The target is a MoaD/ThiS family protein from Caulobacterales.

Target sequence: MDERRRGRELAADLRPSAGNLLRRGGAPRMISVFVPSQLTAYTGGVTRVQAQGGTVGAVLDDLDRAYPGLKFRVIDEQDRVRRHMRLFVGQEETRDVRRSIAPGEELLIFGALSGG

Starting nanobody sequence: EVQLVESGGGLVQAGDSLRLSCTASGRTISDYTVAWFRQAPGKEREFVSVIIPRVNLPDYADSVRGRFSISADSAKNTVYLQMNSLKPEDTAVYYCAVSDDLGVEDKDDPSEYDHWGQGTQVTVSS

All structures and outcomes here are computed rather than measured, with each predicted complex scored at its interface.

## Variant 1: V55H, L102K

With V55H and L102K, the nanobody is far inferior to the start by the score. Its Val55, in CDR2, originally rests against target Phe88, Leu108 and Phe110, and its Leu102, in CDR3, against target Phe34. The variant cannot be placed reliably, plausibly because polar side chains suit this hydrophobic surface poorly.

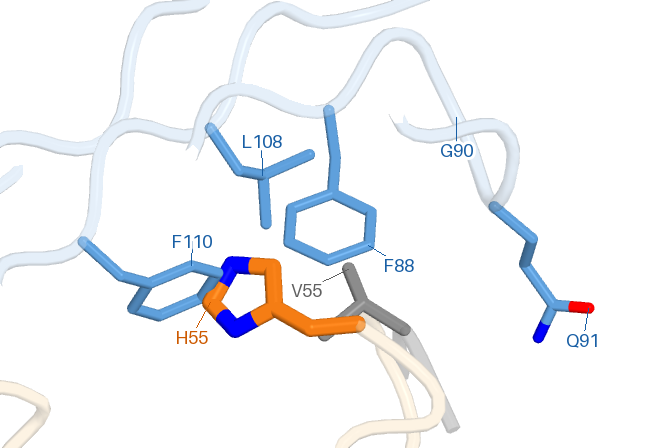
V55H laid onto the earlier pose, with the old side chain gray, the new one orange, and target residues including Phe88, Leu108 and Phe110 blue. In every panel, a dashed line is a polar contact in that particular model; the discussion ignores those that don't recur across predictions.

## Variant 2: R54M, V55I, D106E

Combining R54M, V55I and D106E gives a far inferior score. In the start, binder Arg54 forms a salt bridge with target Glu106, while binder Asp106 only grazes target Ser114. Methionine cannot keep that bridge, and isoleucine may crowd Val55's site, but no dependable pose emerges to test either idea.

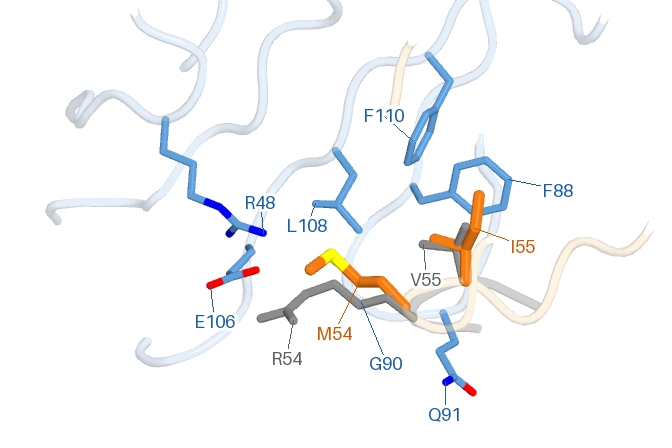
V55I and R54M with target Arg48, Phe88, Glu106, Leu108 and Phe110.

## Variant 3: G103Y, E105D

G103Y with E105D scores about level with the start and is not kept. Binder Gly103's backbone hydrogen bond to target Ser37 gives way to tyrosine contacts with target Phe34, Pro36, Phe110 and Leu113, plus a bond to the Gly111 backbone. The shorter binder Asp105 largely loses contact with target Gln38, so gains and losses may cancel.

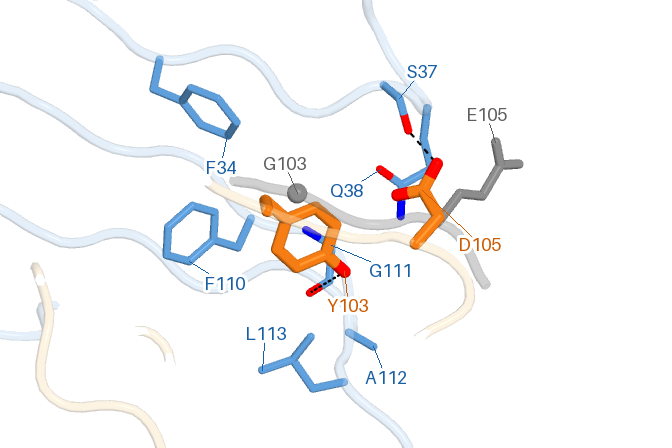
G103Y and E105D with target Phe34, Ser37, Gln38, Phe110 and Gly111.

## Variant 4: L57D, D59V, G103V

The variant carrying L57D, D59V and G103V is far inferior, and its placement is uncertain. Binder Leu57 had lain against target Phe88, whereas binder Asp59 hardly reached the target. A carboxylate beside that aromatic ring is a likely cost, though either new valine could contribute.

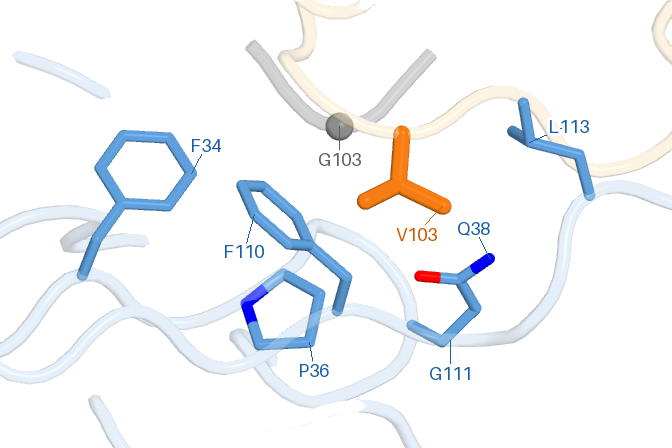
G103V with target Phe34, Pro36, Phe110 and Leu113.

## Variant 5: V55F, K107Q

By the score, V55F plus K107Q is far inferior to the start. Phenylalanine may be too large for binder Val55's hydrophobic site, and glutamine may disturb binder Lys107's contacts with target Leu113 and Ser114. Without a trustworthy pose, both remain guesses.

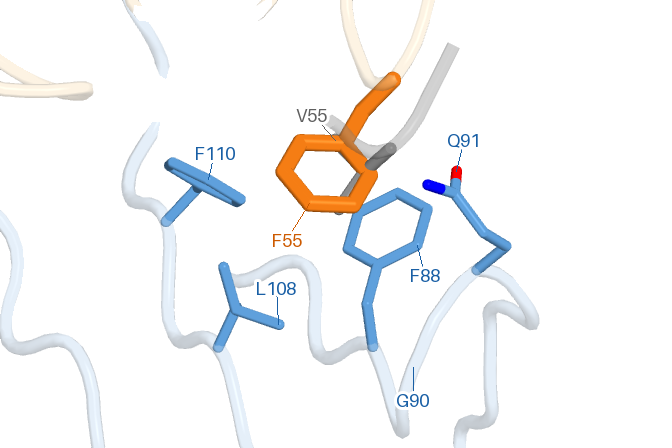
V55F with target Phe88, Leu108 and Phe110.

## Variant 6: P53A, G103A, K107Y

P53A, G103A and K107Y leave the score essentially unchanged and are not carried forward. Binder Ala53 gives up a marginal contact with target Gln91, and binder Ala103 trades the bond to target Ser37 for packing against Phe34 and Phe110. Binder Tyr107 hydrogen-bonds to the target backbone at Leu113 instead of Ser114. These look like even exchanges.

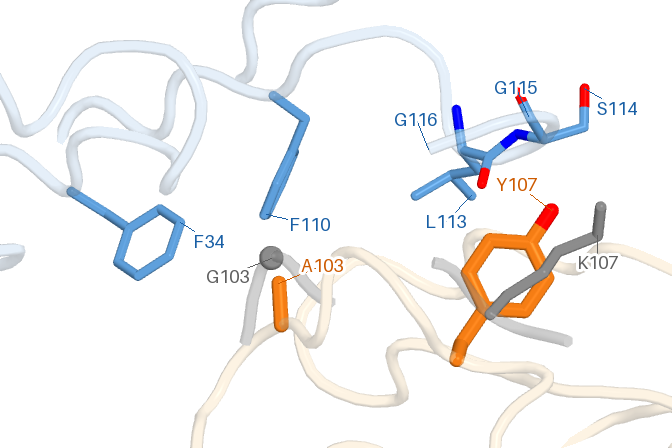
K107Y and G103A with target Phe34, Phe110, Leu113 and Ser114.

## Variant 7: L102R, E105I

L102R paired with E105I proves far inferior, with no reliable pose. As in variant 1, a positive charge replaces the binder leucine beside target Phe34, suggesting that this spot prefers a nonpolar residue. Replacing binder Glu105 with isoleucine beside the target's polar Gln38 may also hurt.

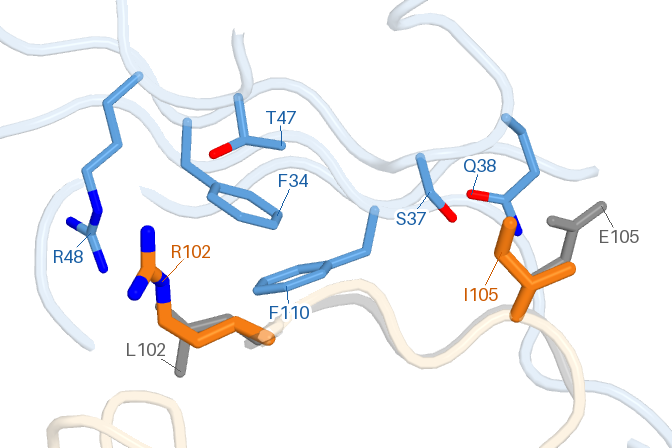
L102R and E105I laid onto the earlier pose, with target Phe34, Ser37, Gln38 and Arg48.

## Variant 8: R54S, G103Y

Together, R54S and G103Y are far inferior by the score, and the binding geometry is unresolved. Binder Tyr103 was tolerated in variant 3, so suspicion falls on Ser54, which is uncharged and probably too short to reach target Glu106 or Leu108.

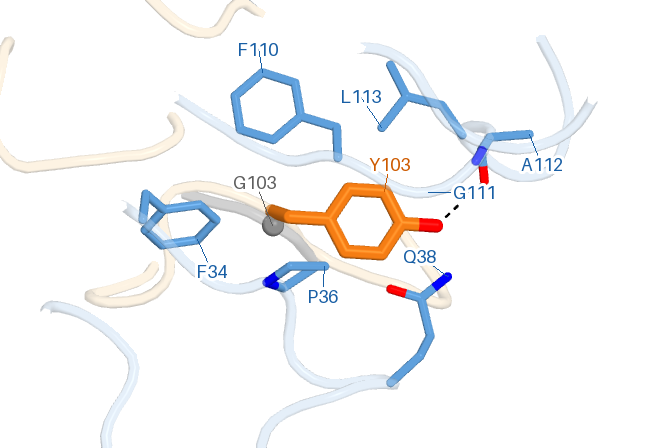
G103Y with target Phe34, Pro36, Phe110 and Leu113.

## Variant 9: K107P

K107P alone scores on a par with the start and is not adopted. The binder's proline keeps the contact with target Leu113 but loses lysine's packing and hydrogen bond at target Ser114, which therefore seem dispensable.

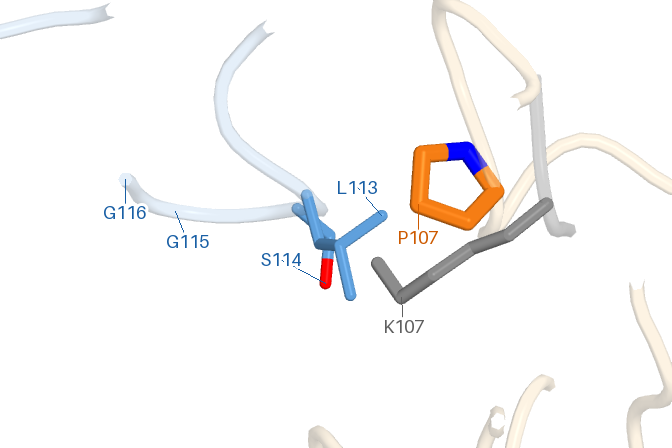
K107P with target Leu113, Ser114, Gly115 and Gly116.

## Variant 10: I52L

The single mutation I52L is inferior, so the start remains the running best. Binder Ile52 sits against target Phe110, and leucine is similarly hydrophobic but branches differently. Shape probably matters here, although the variant's pose is too uncertain to show how.

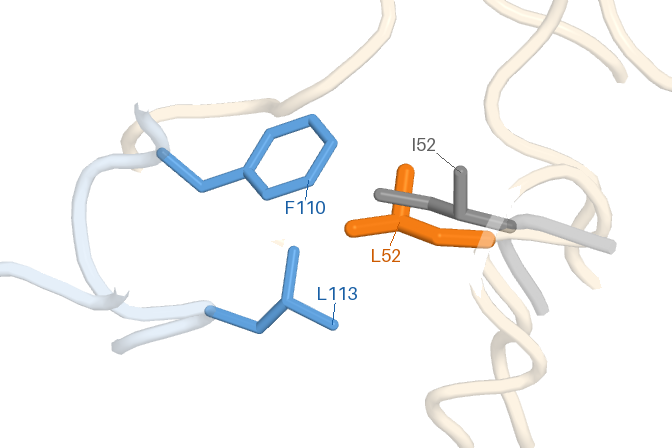
I52L with target Phe110 and Leu113.

## Variant 11: L57Y, D101M, G103R

With L57Y, D101M and G103R, the design is far superior by the score and becomes the running best. Binder Tyr57 retains leucine's contact with target Phe88, adds Arg86 and Leu113, and hydrogen-bonds to Arg86. Where binder Asp101 only skimmed the surface, methionine lies across target Phe34, Leu108 and Phe110. Binder Arg103 loses glycine's bond to target Ser37 and makes little contact.

Nearby, binder Leu102 gains a backbone-to-backbone bond with target Ser37 and meets Pro36. Binder Arg54 reaches target Phe34 but loses its bond to Gln91. Fuller coverage of the hydrophobic strands probably explains the gain, though no single mutation can be credited.

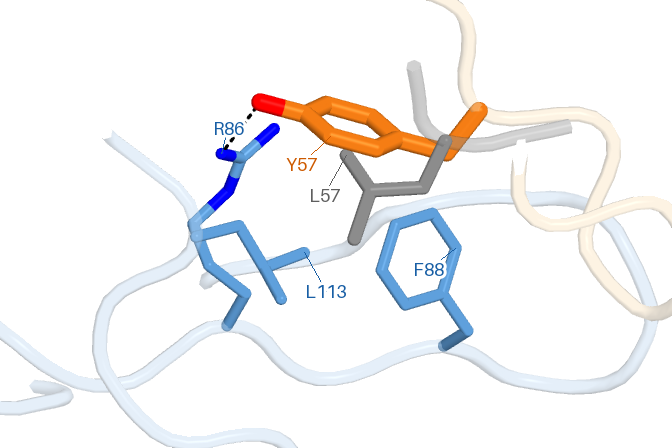
L57Y with target Arg86, Phe88 and Leu113.

## Variant 12: K107P

Made on variant 11, K107P is superior and is carried forward. Binder Lys107 had touched target Leu113, Ser114 and Gly115, while proline touches only Leu113. Elsewhere, the backbones of binder Pro53 and Arg54 gain hydrogen bonds to target Gln91, and binder Tyr57 gains one to the target's Leu113 backbone. Proline may restrain CDR3 in a way that helps only with the remodelled interface, since it was neutral in variant 9.

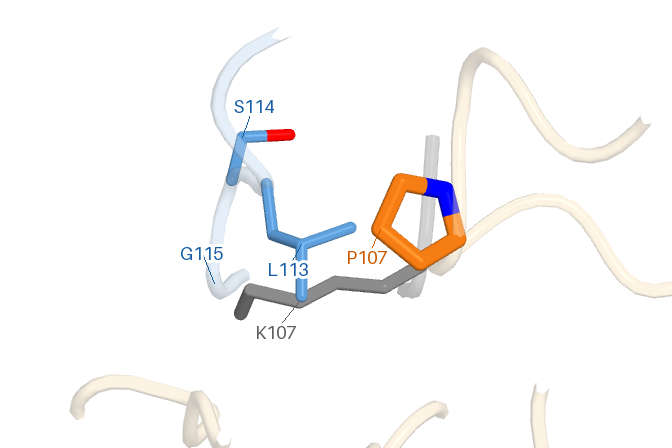
K107P with target Leu113, Ser114 and Gly115.

## Variant 13: P53A, R54H, P107I

P53A, R54H and P107I yield a design far inferior to the running best. Binder Ala53 loses the bond to target Gln91. Binder His54 makes a hydrogen bond to target Glu106 in place of the salt bridge and no longer lies against Phe34 or Leu108. Binder Ile107 still meets target Leu113, but the pose shifts, and binder Val55 and Met101 leave target Phe110. A weakened CDR2 anchor is one plausible cause, and the loss of both prolines is another.

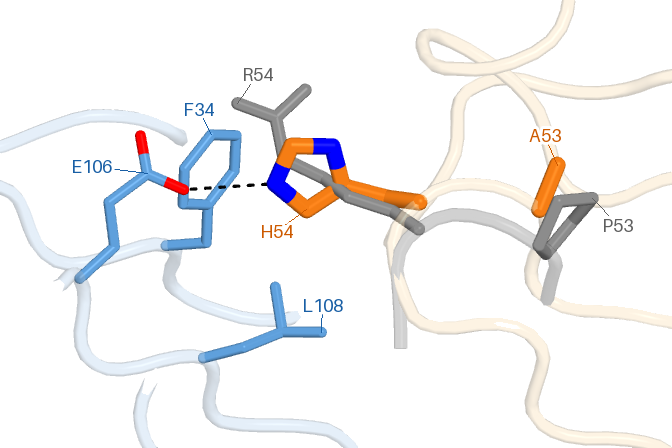
R54H and P53A with target Phe34, Glu106 and Leu108.

## Variant 14: S99I, D108S

Adding S99I and D108S to variant 12 gives a superior score and a new running best. Neither position holds a lasting target contact before or after, so direct interactions do not explain it. The CDR3 loop may settle differently, since binder Leu102 now reaches target Phe110 and the backbone of binder Val104 bonds to target Gln38.

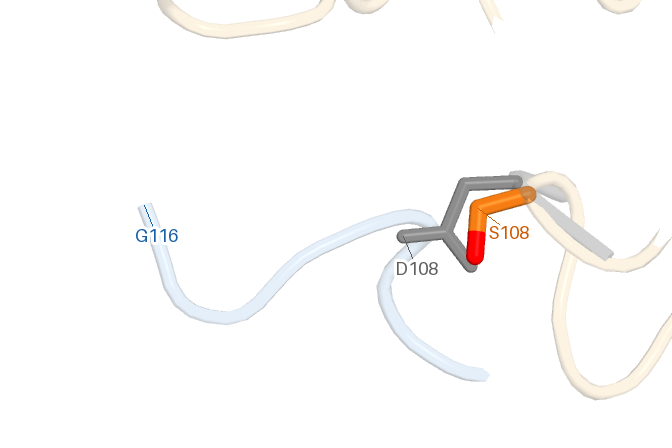
D108S with target Gly116.

## Variant 15: P53Y, P58L, L102Y

The combination of P53Y, P58L and L102Y is far inferior to variant 14 and is dropped. Binder Tyr53 preserves the backbone bond to target Gln91, and binder Leu58 loses only a glancing contact with target Leu113. Binder Tyr102 stays against target Phe34 and Thr47 but gives up Pro36, Phe110 and the hydrogen bonding to Ser37, suggesting that the ring fits leucine's site poorly. Binder Arg54 also loses target Gln91 and Leu108, so the cost may be spread over both loops.

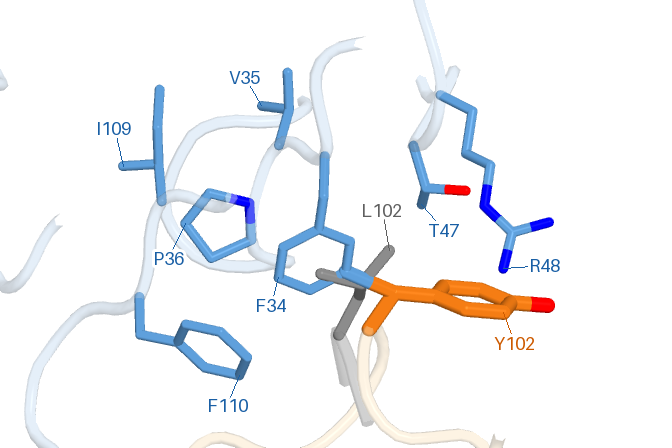
L102Y with target Phe34, Pro36, Thr47 and Phe110.

## The overall best

Variant 14 is the best design, far superior to the start by the score and with a confidently predicted interface. It carries L57Y, S99I, D101M, G103R, K107P and D108S.

Final sequence: EVQLVESGGGLVQAGDSLRLSCTASGRTISDYTVAWFRQAPGKEREFVSVIIPRVNYPDYADSVRGRFSISADSAKNTVYLQMNSLKPEDTAVYYCAVIDMLRVEDPSDPSEYDHWGQGTQVTVSS

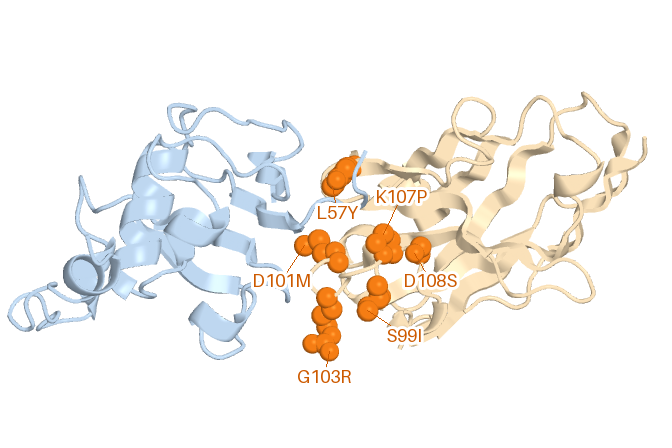
The final complex, with the target pale blue, the binder pale orange and side chains that differ from the start as orange spheres.

## What this target wants

The predictions favor a binder that covers the target's hydrophobic strand residues Phe34, Phe88, Leu108 and Phe110 with well-fitted nonpolar side chains. CDR2 supplies the beta-branched Ile52 and Val55, along with Tyr57, whose ring also reaches target Arg86 and Leu113. CDR3 supplies the flexible Met101 and the aliphatic Leu102.

Around that patch, they favor a long, positive binder Arg54 paired with target Glu106, and hydrogen bonds from the binder backbone to target Gln91, Ser37 and Gln38. Binder positions 103 and 107 accept several side chains, with Pro107 helping in the remodelled interface. Ile99 and Ser108 are favored as a pair, apparently indirectly.

The predictions disfavor leucine at binder position 52. They also argue against replacing Arg54 or Val55, putting aspartate at 57, or putting a positive charge or tyrosine at 102, although each of those changes was seen only alongside other mutations.